# Designing a minibinder for HU-beta

Our target is the DNA-binding protein HU-beta from Burkholderiales: MNKSELVDVIAADTEISKAAAQRALDSVIENIIKAVTKGDTVQLVGFGSFSTGKRAARTGRNPQTGEEIKIAAATTVKFSAGKAFKEAVHKKKK

We start from this 79-residue minibinder: SDDYKEEAKELLDEFRERLRKMRKEGKSPEEIRKFAMEQKILFAILFPEYMDEDELNDAMDEMQDEALYVVAEIEKENS

Computed backbone of the complex, before any changes:
Amino acid sequence: MNKSELVDVIAADTEISKAAAQRALDSVIENIIKAVTKGDTVQLVGFGSFSTGKRAARTGRNPQTGEEIKIAAATTVKFSAGKAFKEAVHKKKK
Amino acid sequence: SDDYKEEAKELLDEFRERLRKMRKEGKSPEEIRKFAMEQKILFAILFPEYMDEDELNDAMDEMQDEALYVVAEIEKENS
């Protein structure tokens, strides 16, 4: 499933237009980014949480040229699955 | 099932294609960082039912790294 397909499902499930579903999904993503950038955690009970992660500075290689490049330390996002969600997924495998 | 591996690969391929296009179009480092963050969150919404937490975060880290390589190239060219 891709983003466009998810938007279609949201629109159908909630009986709103695709445009409104698109705006809602975009707002969810944007606000998770804003919260995580401030160091907050976004917890979605029954699903999981998004929190602030950090990537250390390191040396990488340009995949096109093979040239070494320095990659600065960066703030990123980490996902942690909730217990209820993990249990639901494992139960379906049996 | 293993079907999620093909879907995850397709989304990652689309991410890489869009990243190449943004580079070609002259998008700023800030625009590229934002795009990568948005796509990582979308990935975490779509696949946690199929991928364990470590596998999911490893894929998200790879997406971040690929975007940061492009940002580093742009910043080197502009320095």

Every structure and every effect on binding here is a computational prediction, not a measurement.

## 1. Position 48

We begin with proline 48 to alanine, in a binder loop. This change is predicted to boost binding. The proline rests against the target's Phe47, Phe79 and Phe85, and alanine keeps the first two. Nearby, binder Glu53 moves its hydrogen bond from target Ser80 to the backbone of Ala81. Perhaps a smaller, less rigid residue helps the loop settle on these aromatic rings. This becomes the current lead.

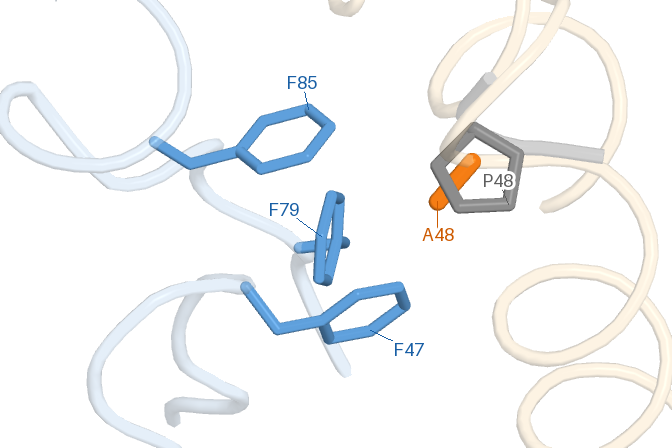
Proline 48 to alanine beside target Phe47, Phe79 and Phe85, with the old side chain gray, the new one orange and target residues blue. In every panel, a dashed line is a polar contact in that particular model; some don't hold up in repeat predictions, and the text doesn't count them.

## 2. Positions 37, 41 and 46

Next come methionine 37 to valine, isoleucine 41 to arginine and leucine 46 to phenylalanine. The variant's predicted affinity sinks far below the current lead's, and it cannot be placed reliably on the target. All three original residues make nonpolar contacts from the binder's second helix, Ile41 with target Ile29, Ile32, Ile33, Phe50 and Val77. Burying a charge there could be costly, though the other changes may share the blame.

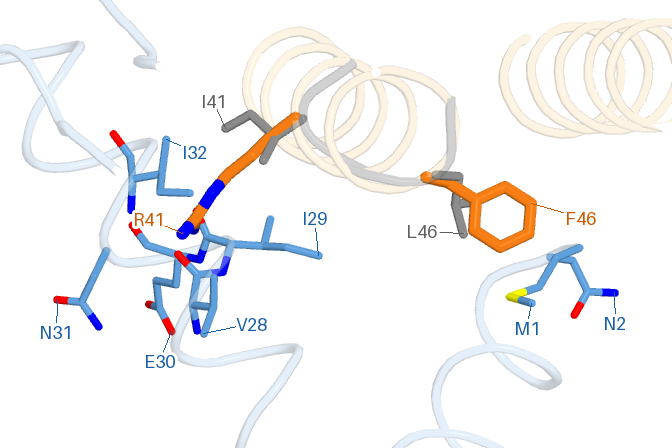
Isoleucine 41 to arginine and leucine 46 to phenylalanine, overlaid on the earlier pose, with target Met1, Asn2 and Val28 through Ile32.

## 3. Positions 42, 60 and 68

For leucine 42 to alanine, methionine 60 to valine and leucine 68 to phenylalanine, the predicted affinity is badly compromised. Binder Ala42 loses target Lys3 and only grazes Ile29, while binder Val60 scarcely reaches target Val77. The new phenylalanine adds target Ala74 to its contact with Ile71, but that apparently cannot make up for shortening two side chains.

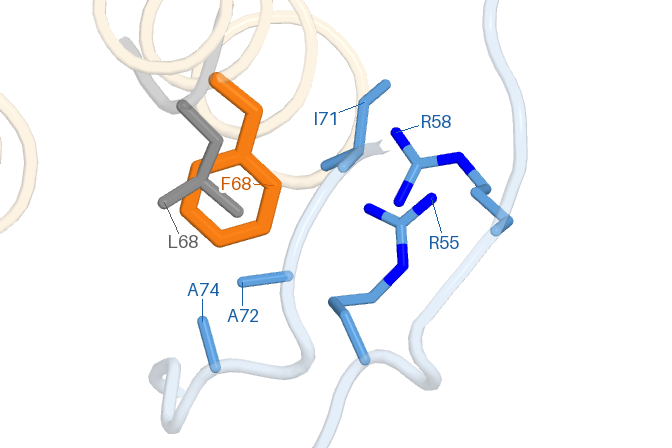
Leucine 68 to phenylalanine, with target Arg55, Arg58, Ile71 and Ala74.

## 4. Positions 37, 40 and 41

Now take methionine 37 to leucine, lysine 40 to arginine and isoleucine 41 to phenylalanine. Together they are predicted to reduce binding sharply. Binder Leu37 keeps target Ile33 but loses Thr76 and Val77, and binder Arg40 lacks lysine's hydrogen bond to Thr76. The phenylalanine trades target Ile29 for Val36. All this suggests that shape matters on this surface, beyond simply being greasy.

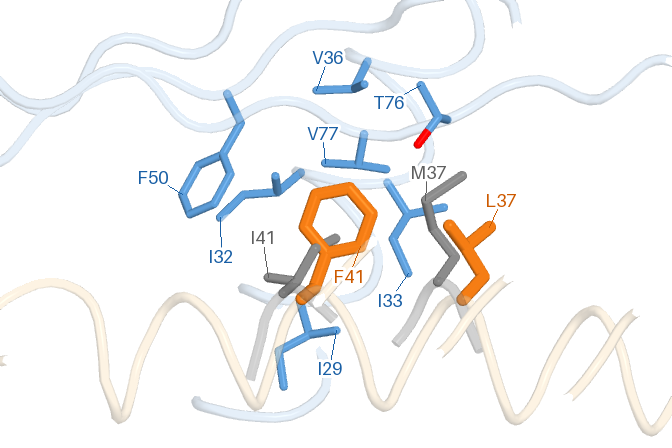
Isoleucine 41 to phenylalanine and methionine 37 to leucine, with target Ile29, Ile32, Ile33, Val36, Phe50, Thr76 and Val77.

## 5. Positions 40, 68 and 69

With lysine 40 to arginine, leucine 68 to methionine and tyrosine 69 to tryptophan, modelled affinity stays about level with the current lead's. Here binder Arg40 keeps the hydrogen bond to target Thr76, so arginine alone probably doesn't explain the previous result. On the binder's third helix, Met68 only brushes target Ile71, and Trp69 swaps target Gly60 and Ile71 for Asn62 and Ile69. We keep the current lead.

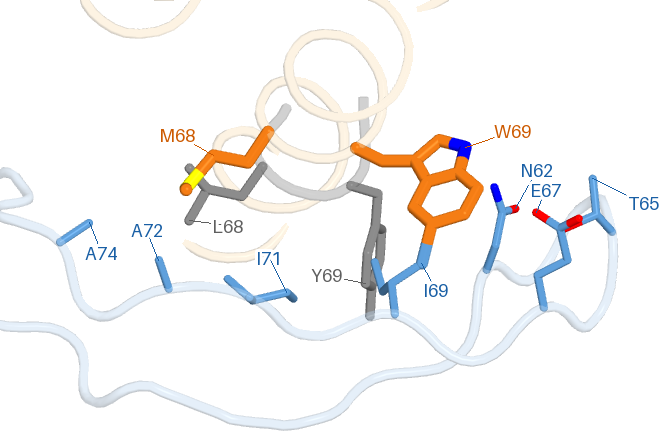
Tyrosine 69 to tryptophan and leucine 68 to methionine, with target Asn62, Ile69 and Ile71.

## 6. Positions 38 and 57

Glutamate 38 to phenylalanine and asparagine 57 to tyrosine leave the predicted affinity compromised. Binder Phe38 covers more of the target's helix, adding Asp26 and Glu30 to Ile29 and Ile33. But binder Asn57 hydrogen-bonds to the backbone of target Phe79, and tyrosine finds no lasting contact. Losing that bond may be costly, as may setting an oily ring beside two acids.

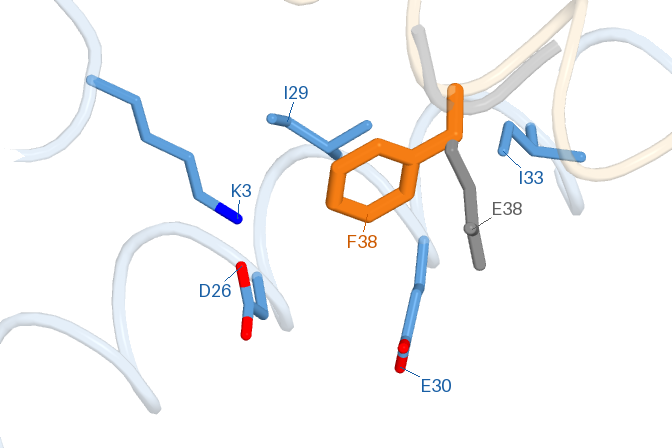
Glutamate 38 to phenylalanine, with target Asp26, Ile29, Glu30 and Ile33.

## 7. Positions 38, 47 and 53

In this binder, glutamate 38 to methionine, phenylalanine 47 to tyrosine and glutamate 53 to isoleucine are predicted to weaken binding greatly. Binder Met38 keeps the same partners, and binder Tyr47 gains a hydrogen bond to target Met1's backbone. The isoleucine lies against target Phe79, Ser80 and Ala81, but cannot make glutamate's hydrogen bond to the Ala81 backbone. That is a plausible cause, though we haven't isolated it.

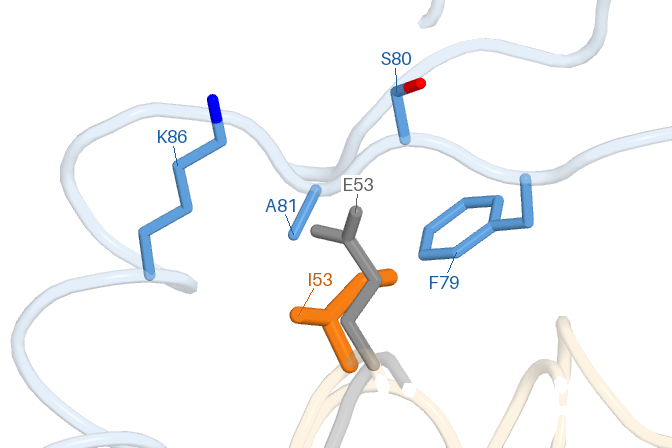
Glutamate 53 to isoleucine, with target Phe79, Ser80, Ala81 and Lys86.

## 8. Positions 7 and 11

On the binder's first helix, we have glutamate 7 to asparagine and leucine 11 to serine. Computed affinity stays close to the current lead's, so neither is kept. Binder Asn7 gives up a hydrogen bond to target Met1's backbone, and binder Ser11 loses leucine's faint touch on that residue. These contacts with the target's very tip seem to count for little.

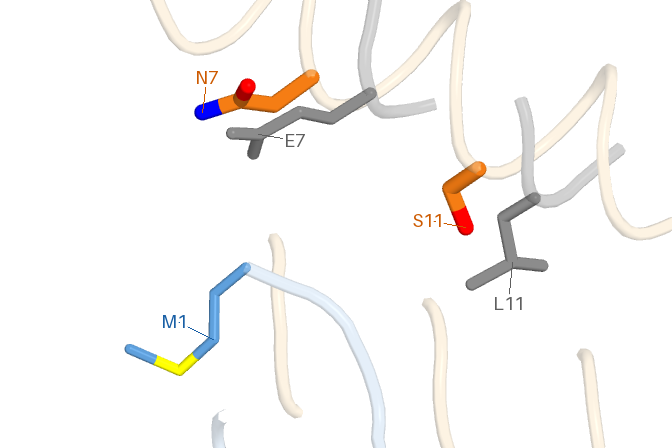
Glutamate 7 to asparagine and leucine 11 to serine, with target Met1.

## 9. Positions 11, 38 and 73

The predicted affinity for leucine 11 to phenylalanine, glutamate 38 to aspartate and glutamate 73 to aspartate is compromised. Binder Phe11 has no persistent partner. Each acid keeps its charge but loses reach: binder Asp38 lets go of target Ile33, and binder Asp73 lets go of target Ile69 while still hydrogen-bonding to Asn62. Glutamate's extra carbon may be providing useful packing, particularly on the target's helix.

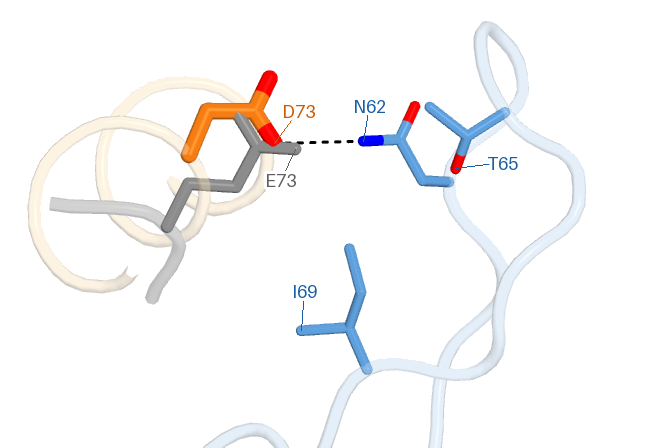
Glutamate 73 to aspartate, with target Asn62, Thr65 and Ile69.

## 10. Positions 48, 57 and 72

Alanine 48 to arginine, asparagine 57 to leucine and alanine 72 to phenylalanine are predicted to reduce binding severely. No trustworthy complex emerges, so we can only reason from the old contacts. Arginine would bring bulk and charge to target Phe47 and Phe79, leucine cannot make asparagine's hydrogen bond, and phenylalanine might crowd target Ile69 through Ile71.

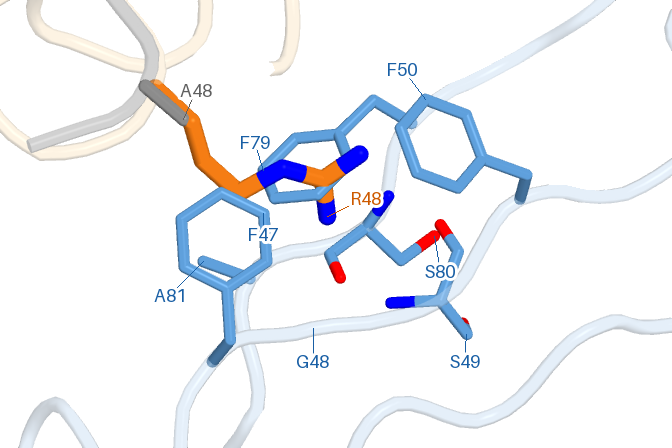
Alanine 48 to arginine, overlaid on the earlier pose, with target Phe47, Phe50 and Phe79.

## 11. Positions 57 and 65

Pair asparagine 57 to leucine with aspartate 65 to threonine, and predicted affinity falls below the current lead's. Binder Leu57 touches target Phe79, but the backbone hydrogen bond is gone. Binder Thr65 replaces salt bridges to target Arg55 and Arg58 with a hydrogen bond to Arg55. A neutral hydroxyl is likely a poorer match for these positive charges, though either change could be responsible.

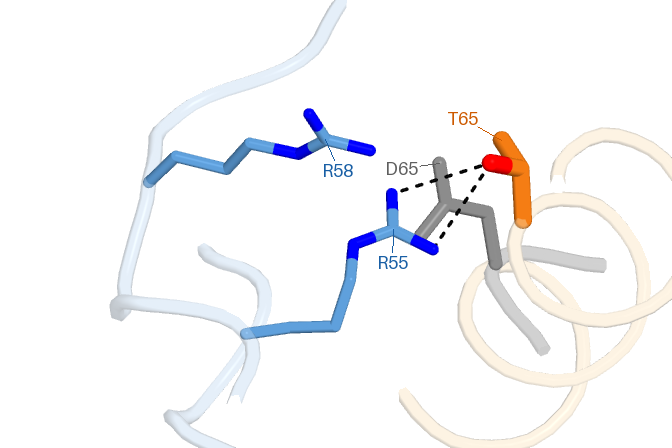
Aspartate 65 to threonine, with target Arg55 and Arg58.

## 12. Positions 46 and 72

For leucine 46 to methionine and alanine 72 to asparagine, we again get a compromised affinity prediction. Binder Met46 keeps target Met1 and Asn2 but loses Leu6, which branched leucine may fit better. Binder Asn72 presses on target Ile69, putting a polar amide against a nonpolar side chain. Elsewhere, binder Lys40 and Leu68 lose packing too.

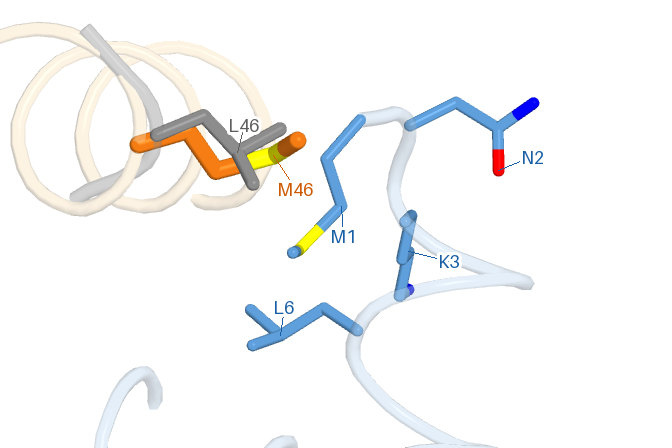
Leucine 46 to methionine, with target Met1, Asn2, Lys3 and Leu6.

## 13. Positions 33, 40 and 73

Now consider arginine 33 to lysine, lysine 40 to glutamine and glutamate 73 to leucine. This combination is predicted to boost binding. Binder position 33 stays off the target, Gln40 keeps lysine's contacts with target Thr76 and Val77, and Leu73 drops glutamate's contacts with target Asn62 and Ile69. So the contacts don't explain the gain, although a neutral residue at 40 might suit a target rich in positive charge. All three changes enter the current lead.

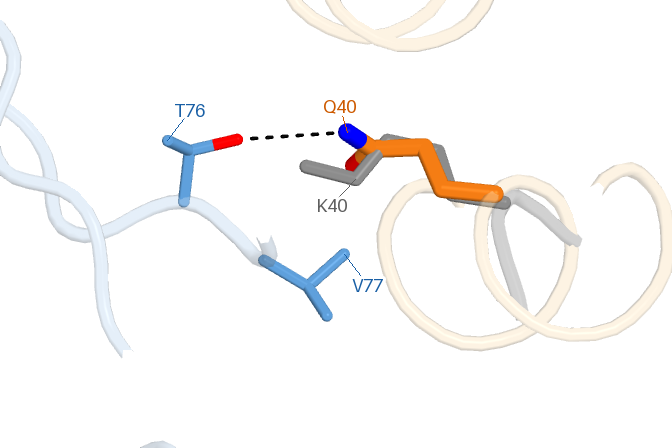
Lysine 40 to glutamine, with target Thr76 and Val77.

## 14. Position 52

With aspartate 52 to glutamate, in the binder's loop, predicted affinity stays about level with the current lead's. Aspartate forms a salt bridge with target Lys93, while glutamate hardly meets it. A bridge to the target's lysine-rich tail may simply be worth little. We keep aspartate.

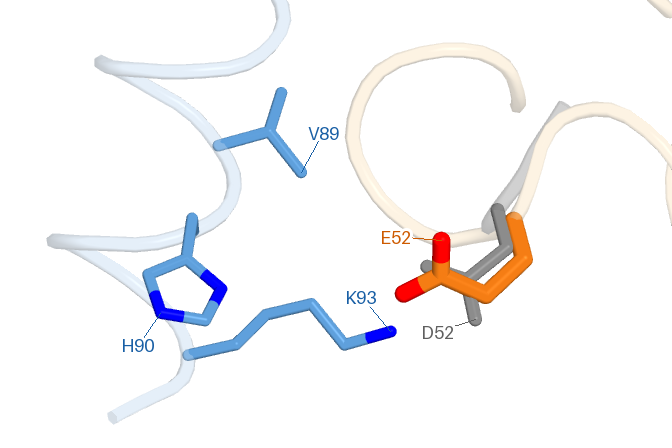
Aspartate 52 to glutamate, with target Val89, His90 and Lys93.

## 15. Positions 56 and 77

Leucine 56 to valine and glutamate 77 to aspartate leave the modelled affinity essentially unaltered. Binder Val56 still leans on target Phe79, so a smaller nonpolar group seems sufficient. Binder position 77 has no stable partner either way. The current lead stands.

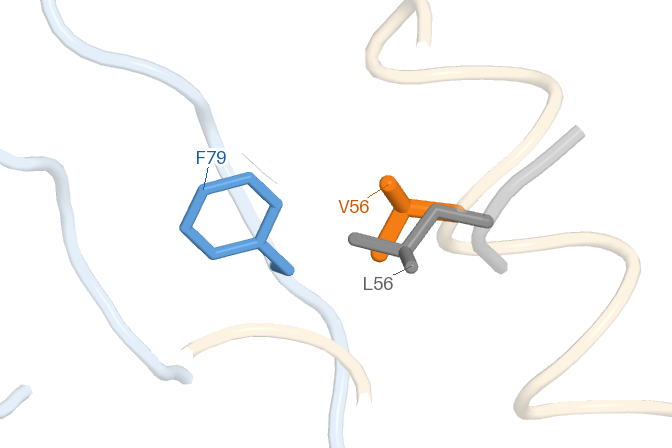
Leucine 56 to valine, with target Phe79.

## 16. Positions 48 and 65

In this binder, alanine 48 to leucine and aspartate 65 to glutamate are predicted to reduce binding. In the current lead, Ala48 touches target Phe47, Phe79 and Phe85, and leucine meets the same three. Binder Glu65 keeps both salt bridges, to target Arg55 and Arg58. The contacts offer no clear explanation, but crowding at 48 would fit alanine's advantage over proline.

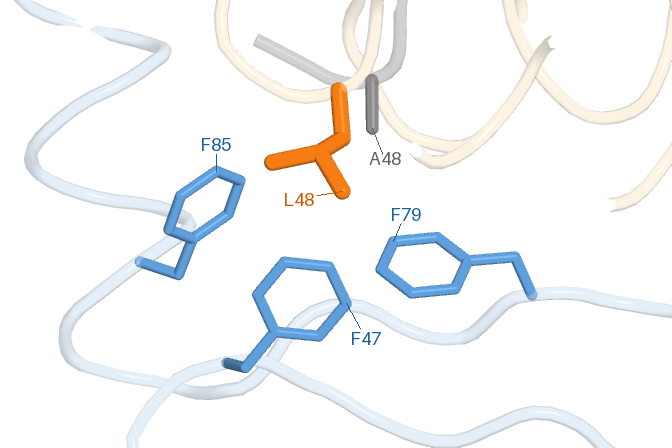
Alanine 48 to leucine, with target Phe47, Phe79 and Phe85.

## 17. Positions 7 and 69

After glutamate 7 to aspartate and tyrosine 69 to glutamate, computed affinity remains near the current lead's, and we adopt neither. Binder Asp7 keeps the hydrogen bond to target Met1's backbone. Binder Glu69 lies against target Ile69, as tyrosine does, and also reaches Ile71. Apparently this position doesn't need an aromatic ring.

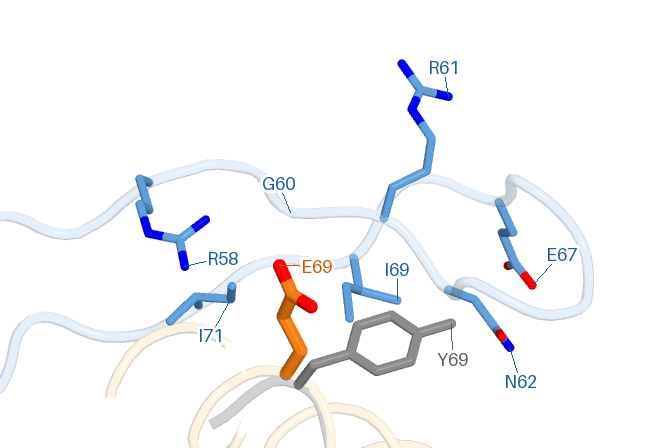
Tyrosine 69 to glutamate, with target Arg58, Asn62, Ile69 and Ile71.

## 18. Positions 3, 12 and 64

The predicted affinity for aspartate 3 to glutamine, leucine 12 to phenylalanine and glutamine 64 to isoleucine is improved. Only binder position 64 consistently touches the target. Glutamine hydrogen-bonds to target Arg55, Thr76 and the Thr75 backbone, whereas isoleucine simply nestles against Arg55 and Thr76. Meanwhile binder Gln40 gains a hydrogen bond to target Val77's backbone, and binder Asp61 regains a salt bridge with Arg55. Nonpolar packing may serve better at 64, though the other changes could act through the fold. All three join the current lead.

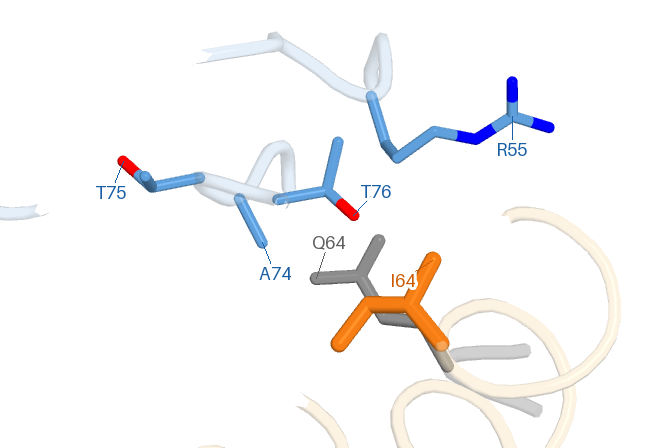
Glutamine 64 to isoleucine, with target Arg55, Ala74, Thr75 and Thr76.

## 19. Positions 49 and 63

Glutamate 49 to alanine and methionine 63 to leucine are predicted to strengthen binding. In the binder's loop, Glu49 lies against target Phe85, while alanine only skims Phe85 and Val89. Removing a charge from this nonpolar patch may help. Binder position 63 has no regular partner either way, though nearby Met60 picks up target Lys78. We keep both changes.

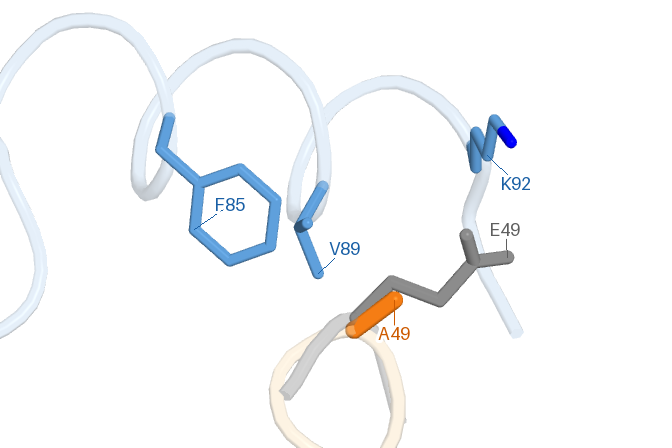
Glutamate 49 to alanine, with target Phe85, Val89 and Lys92.

## What HU-beta wants from a binder

That last design is our best overall, predicted to bind far better than the start, with a confidently modelled interface: SDQYKEEAKELFDEFRERLRKMRKEGKSPEEIKKFAMEQQILFAILFAAYMDEDELNDAMDELIDEALYVVALIEKENS

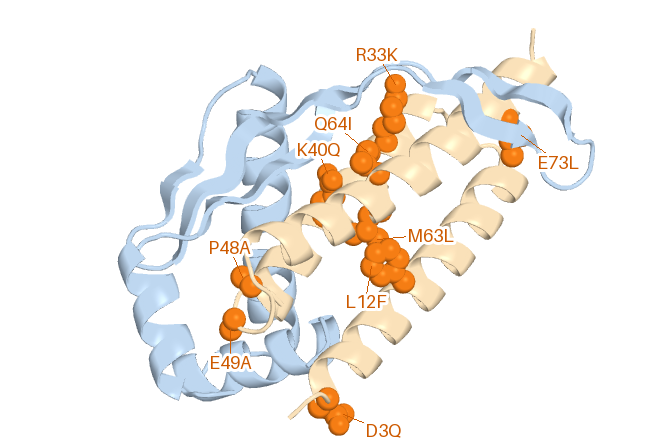
The final complex, with the target pale blue, the binder pale orange and side chains that differ from the start as orange spheres.

Most changes came in groups, so our lessons about single positions are largely inferences.

First, the predictions favor a closely fitted nonpolar core. Binder Met37 and Ile41 cover the target surface around Ile33 and Val77, with the stem of Glu38 alongside. Binder Leu46 reaches target Leu6, Leu42 meets Lys3, and Ala44, Leu56 and Met60 gather around Phe79. At binder position 48, facing the target's phenylalanines, they favor small alanine, our only isolated gain. Alanine also suits 49.

Second, they favor polar partners for the target's strand and acids for its basic residues. Binder Gln40, Asn57 and Glu53 hydrogen-bond to the backbone of target Val77, Phe79 and Ala81, respectively. Binder Asp61 and Asp65 pair with target Arg55, while the neighboring binder position 64 does well with isoleucine.

Designs fare worse in prediction when they put charge or bulk at binder positions 41 or 48, shorten 38, 42 or 60, replace Met37 or Leu46, or remove the polar groups at 53, 57 or 65. Binder positions 7, 52 and 69 look more forgiving.